Designing a minibinder against a YDG domain-containing protein from Agaricomycetes

Target, the YDG domain-containing protein (possibly one domain of it): MGRFEDLRKRIMGNKDLYPQDLQDESDKRFGEIPGIPVFSTWDNREEMRKAKMHVVTTAGIAGSQDGAYSIVLSGGYVDDSDDGDFISYTGAGGTEGRDDSFGGDRSHRIDQTFSHPHNRALKKSAEMGKPVRVIRGAALKSKYAPSFGYRYDGLYNVIRTYETKGKEGHIVCKFELKRQEGQPPLPIRRVL

Starting minibinder: QPLTIEEKLQRLKQETREELEEEYEEQQRRMGGRKAADFDFEEFLDLIDNSSRRDFFRDIMSWLDIFDEYLRLYDDDDDDDDR

Predicted structure:
């Protein structure tokens, strides 16, 4: 039998908790959040979570088997690049390991895979053409980064996925995103 | 006094978390010093913890399938079959 069989049975046995109507929810996870325009900002990840803009507090990718709902582009990965309407985003994983006792270095120590749940979610978005909300954080080394906190920069599509050797010598999963047409132009941070 | 729907949901989420934590810890122990720790388990638990009741019941079976496949990936990496 499969892993978690008893847990699955327990979940299914809680019929009194089952929602009255499931028909509307899948589409609402993807796309614009009603009442939250492009370029809305938040001070921190928790406020974004409360607004459902990015529903996890530490991960850069929020998603499910149906695709990725949103990503946060930050300054944490050396293999990321940000050309505004085009982003090369590095997948999840590969930075954990036995050596976390040596400090908070976010260097890649092992290969990433598309079997990682968050990487699979982004790959599914590419396959299904689902929009991804993109949020930029102030720590991002990019002329498109906000001056403070986090800013919602609109909807992108994942137009390409691939594996490649990262700058730190391990395979990384890469996701090329292209901003959807018809959205307000991205602000550019002044260098001053 | 009977539990509210929200209290029942939180209890079920807690039971789910505990089982996922047990499996993750077992995997981490089994891998020894050569871990391929490319899964952010805290992120995964966040997805479950922060889900609405509707999202939880719609998606939880698929989330469990994804995690199970992740755990099998580590089993494949540790296979002594001369891959």
């Amino acid at each position: 039998m499969g892993r978690f069989e008893d847990l699955r049975k327990r979940i299914m046995g809680n019929k009194d908790l089952y929602p009255q109507d499931l028909q509307d929810e899948s589409d609402k996870r993807f796309g614009e959040i009603p009442g939250i325009p492009v370029f809305s900002t938040w001070d921190n990840r928790e406020e974004m979570r409360k607004a459902k803009m990015h529903v996890v507090t530490t991960a850069g990718i929020a998603g499910s088997q149906d695709g990725a709902y949103s990503i946060v582009l930050s300054g944490g990965y050396v293999d990321d690049s940000d050309d505004g309407d085009f982003i090369s985003y590095t997948g999840a994983g590969g930075t954990e390991g036995r050596d976390d006792s040596f400090g908070g270095d976010r260097s890649h120590r092992i290969d990433q895979t598309f079997s990682h749940p968050h990487n699979r979610a982004l790959k599914k978005s590419a396959e299904m053409g689902k929009p991804v909300r993109v949020i930029r954080g102030a720590a991002l080394k990019s002329k498109y980064a906000p001056s403070f906190g986090y800013r919602y920069d609109g909807l992108y599509n994942v137009i390409r996925t691939y594996e490649t050797k990262g700058k730190e010598g391990h395979i990384v999963c890469k996701f090329e995103l292209k901003r959807q047409e018809g959205q307000p132009p991205l602000p550019i941070r002044r260098v001053l | 006094q009977p539990l509210t729907i929200e209290e029942k949901l939180q209890r079920l989420k807690q039971e789910t978390r505990e089982e996922l934590e047990e499996e993750y810890e077992e995997q981490q122990r089994r891998m020894g010093g050569r871990k391929a720790a490319d899964f952010d388990f805290e992120e995964f638990l966040d997805l479950i913890d922060n889900s609405s009741r509707r999202d939880f019941f719609r998606d939880i079976m698929s989330w469990l399938d994804i995690f199970d496949e992740y755990l099998r990936l580590y089993d494949d990496d540790d296979d002594d079959d001369d891959r």

All structures and outcomes here came from computational prediction, and none was measured in an assay.

1. D55E strengthened predicted binding and became the best design so far. The starting binder could not be placed reliably on the target, but this candidate could, with Glu55 on its third helix grazing target Val56 and Thr57. The longer side chain may have helped it reach, though such light contact hardly explains the gain.

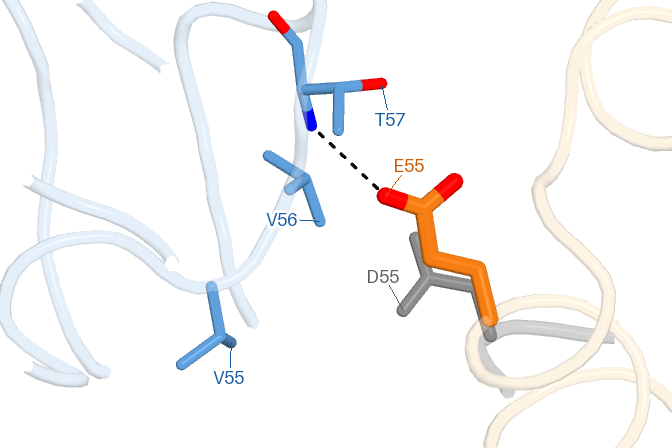
D55E near target Val55, Val56 and Thr57, with the old side chain overlaid in gray, the new one in orange and target residues in blue. Throughout, dashed lines are the polar contacts of just the one model drawn; the text follows the consensus of the predictions, so the two can differ.

2. After E15L+E23Q+E43W+F56V, modelled binding deteriorated sharply, and no reliable pose remained. On binder helix 1, Glu15 and Glu23 had formed salt bridges to target Arg10 and Arg3. Binder Glu43 had hydrogen-bonded to target Thr95, and binder Phe56 had rested against target Ile11. Lost charge pairing, added bulk at 43 or reduced bulk at 56 could each have contributed.

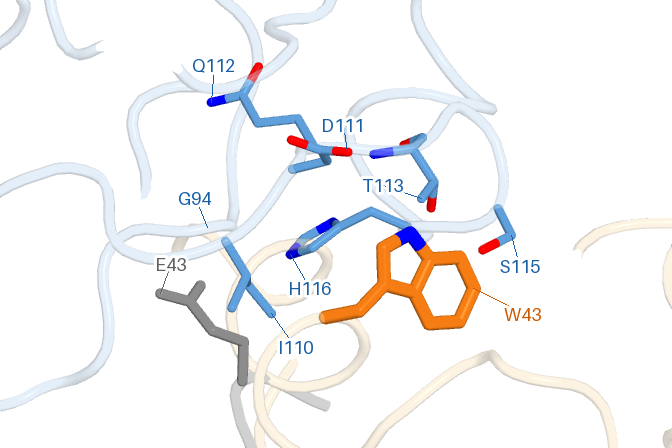
E43W overlaid near target Gly94, Ile110, Asp111 and His116.

3. Per the model, E55D+D59E+I66V probably impaired recognition of the target, leaving the binder's placement uncertain. All three swaps were in helix 3. Binder Ile66 had leaned on target Pro117 and Arg120, while binder Asp59 had only brushed target Gly63. Valine offers less nonpolar surface, but the candidate also undid the first swap, so the cause was unclear.

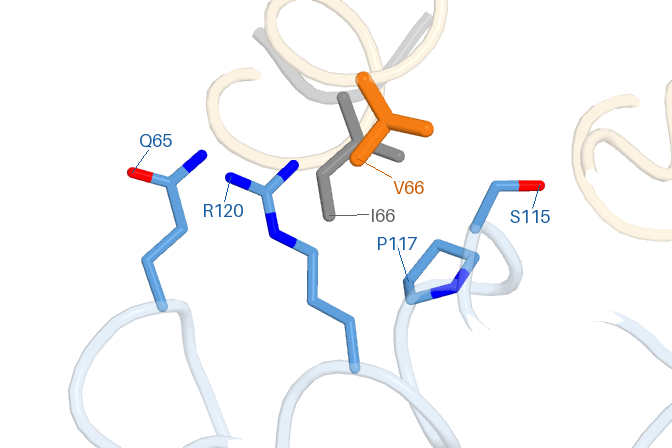
I66V overlaid near target Ser115, Pro117 and Arg120.

4. F44N likely made a looser binder than the best design so far, and the prediction settled on no clear pose. Phe44, on binder helix 2, had lain against target Pro117. Aromatic rings pair well with proline, and a small polar amide was presumably a poor substitute.

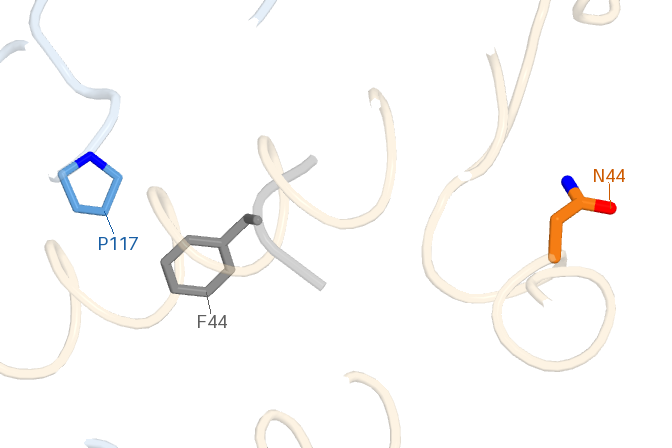
F44N overlaid beside target Pro117.

5. With I5V+F57Y+D65N+D68F, the predicted hold on the target was looser, with no dependable pose. Binder Ile5 had touched target Leu17, and binder Phe57 had nestled among target Ile11, Leu17, Tyr18 and Pro19. On helix 3, binder Asp65 and Asp68 had paired with target Arg8 and Arg3. Neutralizing those acids is a plausible cause, although neither swap was tested alone.

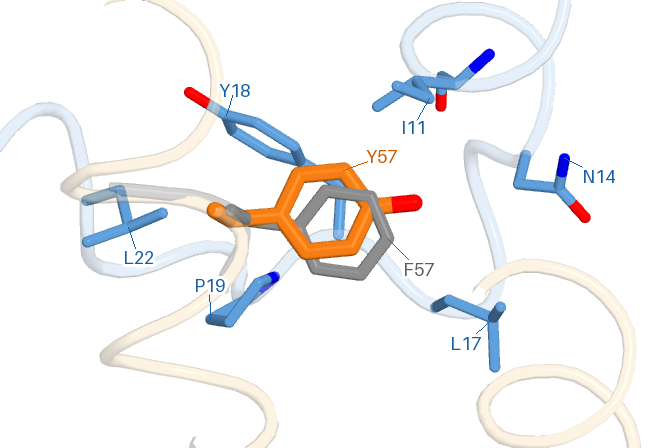
F57Y overlaid among target Ile11, Leu17, Tyr18 and Pro19.

6. The next change was D40N+E43D+S52N, and the computed outcome was a large improvement. In a binder loop, Asp40 had sat close to target Glu96. Neutral Asn40 removed that likely repulsion and traded a hydrogen bond to the target backbone at Gly94 for one at Asp111. Binder Asp43 bonded to the backbone of target Gly94 instead of Thr95 and met His116, while binder Asn52 skimmed target Thr57. Binder Asp38 and Glu55 also gained hydrogen bonds to target Ser115 and Thr57, respectively. No single swap could be credited, and all three were carried forward.

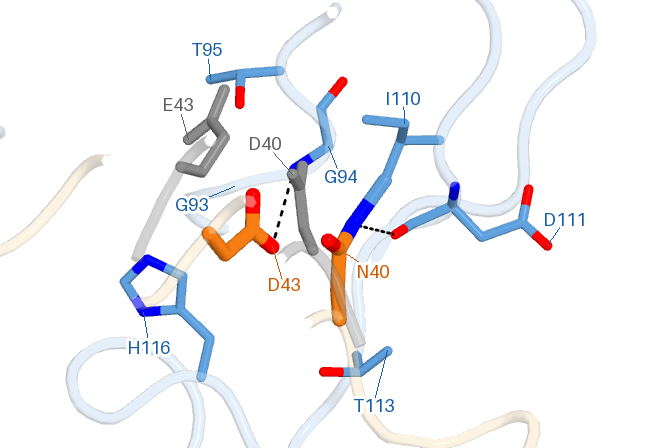
E43D and D40N with target Gly94, Thr95, Ile110, Asp111 and His116.

7. R58Y preserved predicted binding but was not kept. On binder helix 3, Arg58 had made a salt bridge to target Asp27 and a hydrogen bond to the backbone of Val55. The tyrosine instead hydrogen-bonded to target Ser26, Ser64 and Asp66 in a shifted pose, which also rearranged the bonds of binder residues 38, 40 and 43. Gains and losses apparently balanced.

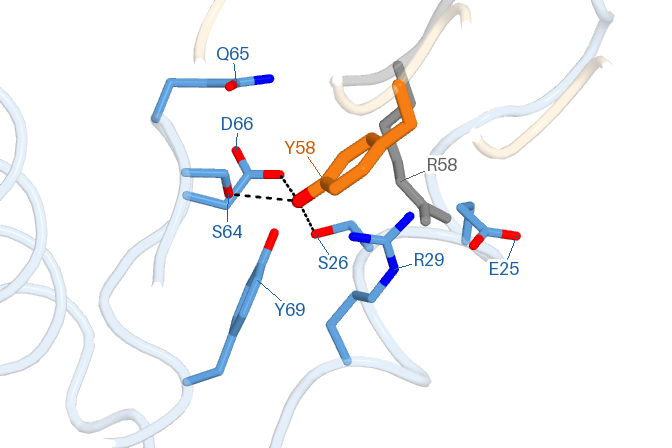
R58Y with target Glu25, Ser26, Arg29, Ser64 and Asp66.

8. Predicted binding after L47F+E55D+R72Q deteriorated badly. Leu47 on binder helix 2 had contacted target His116 and Pro117, and binder Glu55 had engaged target Val56 and Thr57. The pose moved, neither replacement kept a steady contact, and binder residues 38, 40 and 43 lost hydrogen bonds. Binder Gln72, like the arginine before it, only grazed target Arg3.

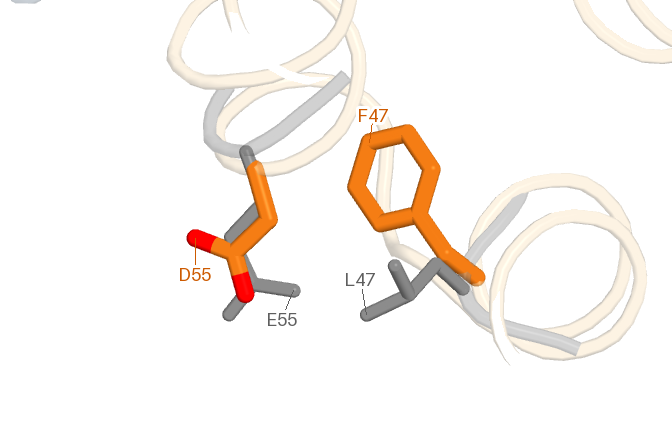
E55D and L47F, with no target residue close enough to draw.

9. According to the model, R72Q alone probably left recognition intact, and it was not adopted. Either side chain at this helix 3 position made only glancing contact with target Arg3. Binder Asn40 lost its hydrogen bond to the backbone of target Asp111, suggesting that this bond was dispensable.

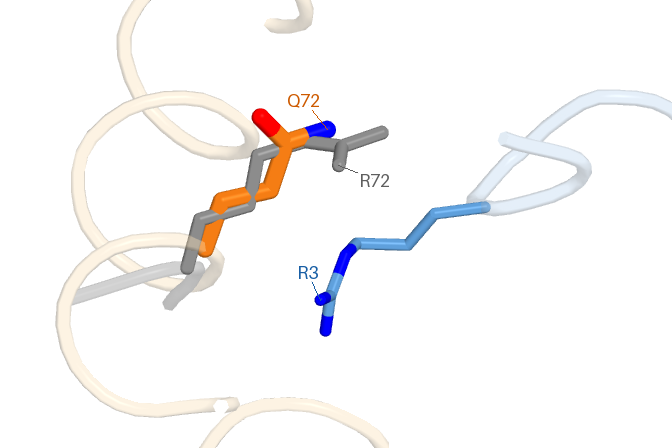
R72Q beside target Arg3.

10. E55D alone was predicted to make a far looser binder, with no trustworthy pose. Binder Glu55 had rested on target Val56 and hydrogen-bonded to both the backbone and side chain of Thr57. Aspartate has the same charge but is one methylene shorter, so reach probably mattered in this setting. This swap could have been enough to account for candidate 8.

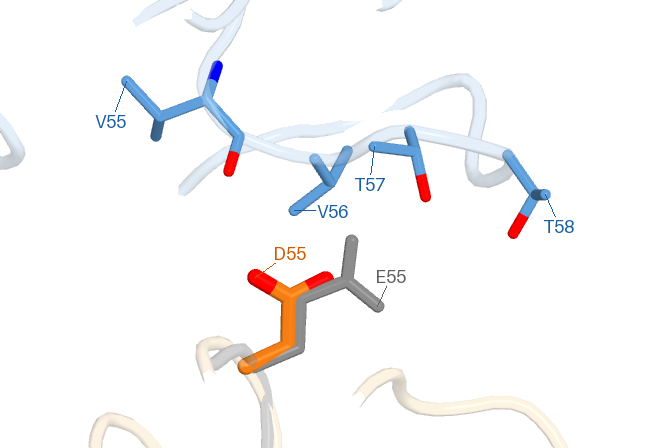
E55D overlaid near target Val55, Val56, Thr57 and Thr58.

11. Judged against the best design so far, the R17D candidate's modelled hold was much looser, and its placement was unresolved. Arg17 on binder helix 1 had no consistent target contact, so the contacts do not explain this result. Reversing its charge may have disturbed the binder's own fold or its longer-range electrostatics.

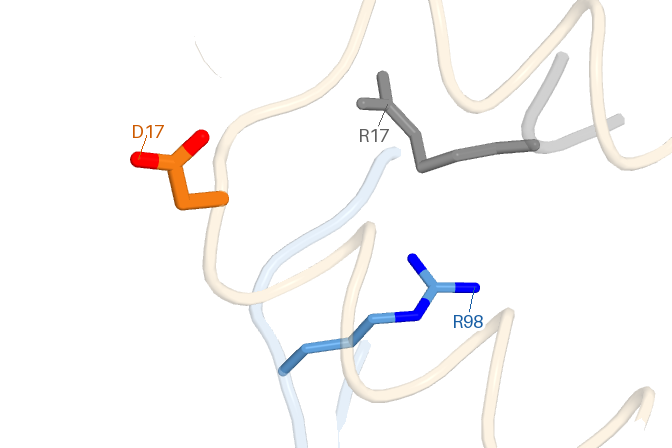
R17D overlaid near target Arg98.

12. The binder next received E55D+F57Y+R58Y+D59E, and the predicted outcome was an improvement, so all four helix 3 swaps were kept. Binder Tyr57 retained the ring's contacts with target Ile11, Leu17, Tyr18 and Pro19 and added a hydrogen bond to the Ile11 backbone. Binder Tyr58 gave up the salt bridge to target Asp27 and lay against nonpolar Leu22, Val55 and Val56. Binder Glu59 hydrogen-bonded to target His118, where the shorter aspartate had lacked a steady partner. Binder Asp55, so costly alone, now bonded to target Thr57 and Thr58, suggesting that the preferred length at 55 depended on its neighbours.

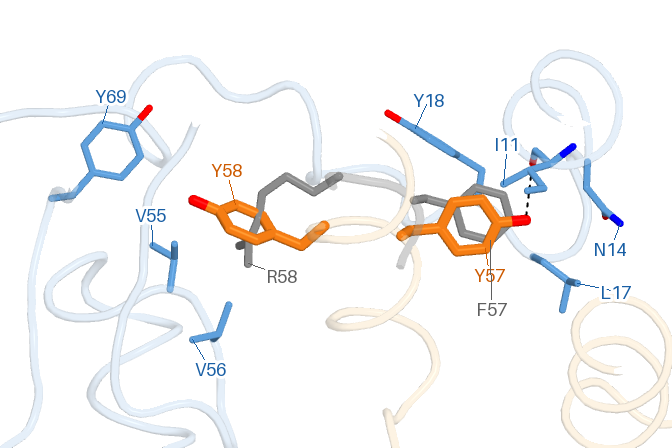
F57Y and R58Y with target Ile11, Leu17, Tyr18, Val55 and Val56.

13. R53K left computed binding about the same and was not carried forward. Lysine, like arginine at this helix 3 position, lay against target Leu17 and hydrogen-bonded to its backbone. A long aliphatic stem with a positive, hydrogen-donating tip seemed to suffice.

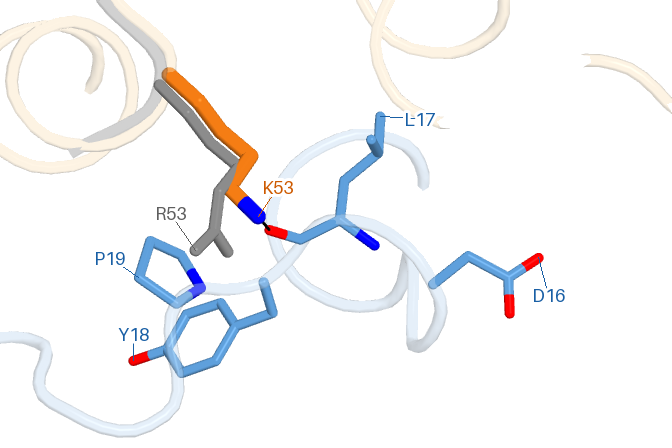
R53K with target Asp16, Leu17, Tyr18 and Pro19.

14. After T16H, predicted binding fell steeply, and no convincing pose emerged. Thr16 on binder helix 1 had sat against target Leu7. A bulkier, polar imidazole ring probably fitted poorly against that leucine.

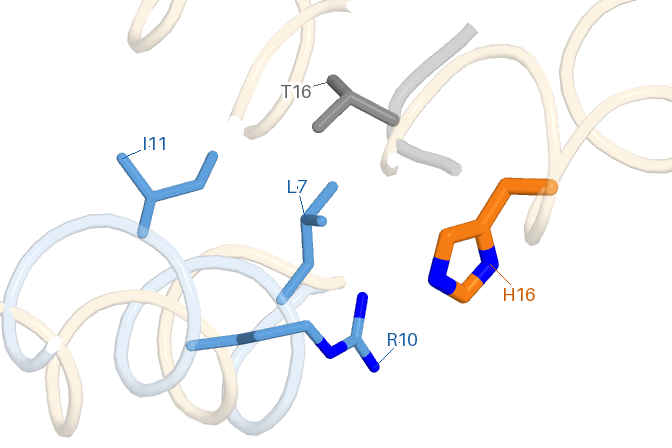
T16H overlaid near target Leu7, Arg10 and Ile11.

15. In the model, E15I+R53L+R54E+F67M probably impaired recognition severely. On binder helix 3, Arg54 had formed salt bridges to target Asp21 and Asp27, despite lying near Arg49 and Lys52. Its glutamate replacement kept only the contact with target Pro19. Binder Leu53 lost the hydrogen bond to target Leu17, while binder Ile15 and Met67 contacted target Arg10 and Phe4, respectively. Charge reversal at 54 was the leading suspect, but it was not isolated.

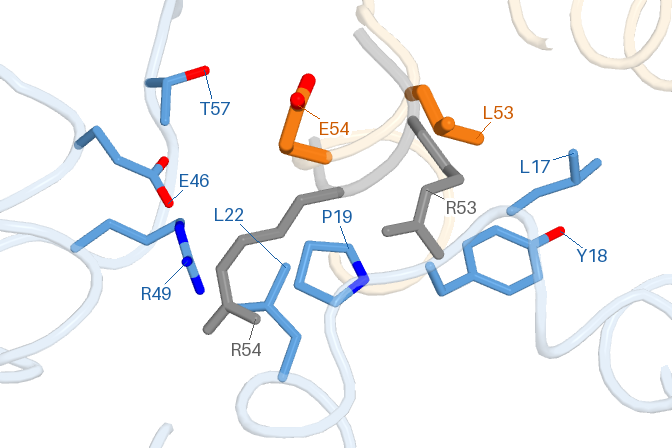
R54E and R53L with target Leu17, Tyr18, Pro19 and Arg49.

16. D43T likely loosened modelled binding and was dropped. Asp43 on binder helix 2 had touched target Gly93 and His116 and hydrogen-bonded to the Gly94 backbone. Threonine stayed against target His116 but bonded to Glu96 instead, apparently a poorer way to hold this loop.

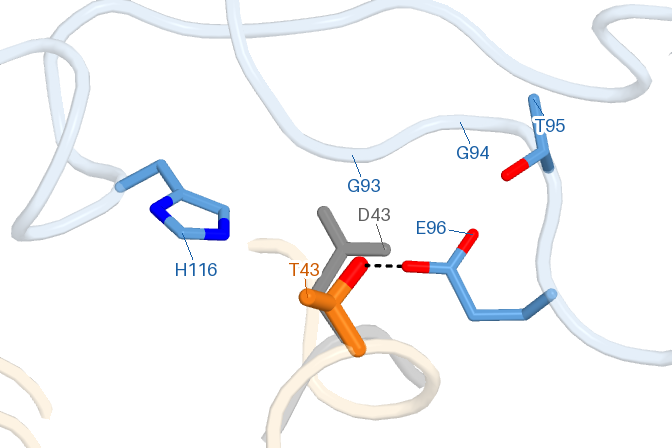
D43T with target Gly93, Gly94, Glu96 and His116.

The best design overall was candidate 12, predicted to bind far better than the start. It carried D40N+E43D+S52N+F57Y+R58Y+D59E, with position 55 back at aspartate.

Final sequence: QPLTIEEKLQRLKQETREELEEEYEEQQRRMGGRKAADFNFEDFLDLIDNSNRRDFYYEIMSWLDIFDEYLRLYDDDDDDDDR

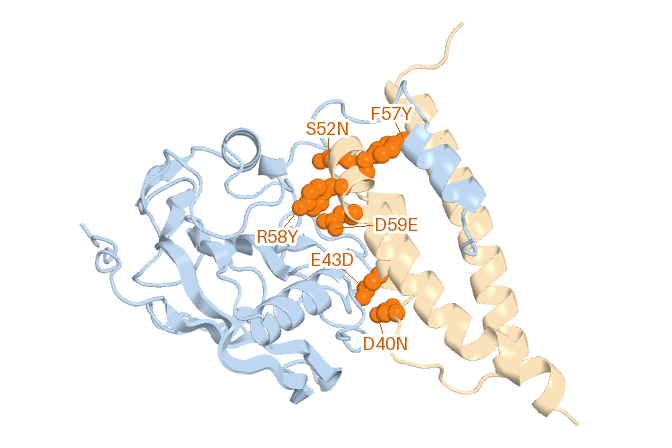
The final complex, with the target in pale blue, the binder in pale orange and side chains that differ from the start as orange spheres.

The predictions favored a binder with nonpolar contacts bordered by matching charges, carried mostly on helix 3. Binder Tyr57, Ile60, Met61, Leu64 and Phe67 covered target Phe4, Ile11, Met12 and Leu17, while binder Trp63 and Ile66 met target Pro117. Binder acids at 19, 23, 65, 68, 69 and 75 paired with target Arg3, Arg8, Arg10 and Arg120, and binder Arg54 paired with target Asp21 and Asp27.

Among the binder positions varied, the predictions favored compact threonine at 16, aspartate over threonine at 43, and either arginine or lysine at 53. Neutral asparagine at 40, tyrosines at 57 and 58 and glutamate at 59 were favored as parts of combinations. The acid at 55 appeared to need to reach target Thr57, with its best length set by nearby residues. The predictions argued against histidine at 16, an acid at 17, asparagine at 44 and shortening Glu55 on its own. Less directly, they also argued against reversing the charge at 54 or removing the acids that faced the target's arginines.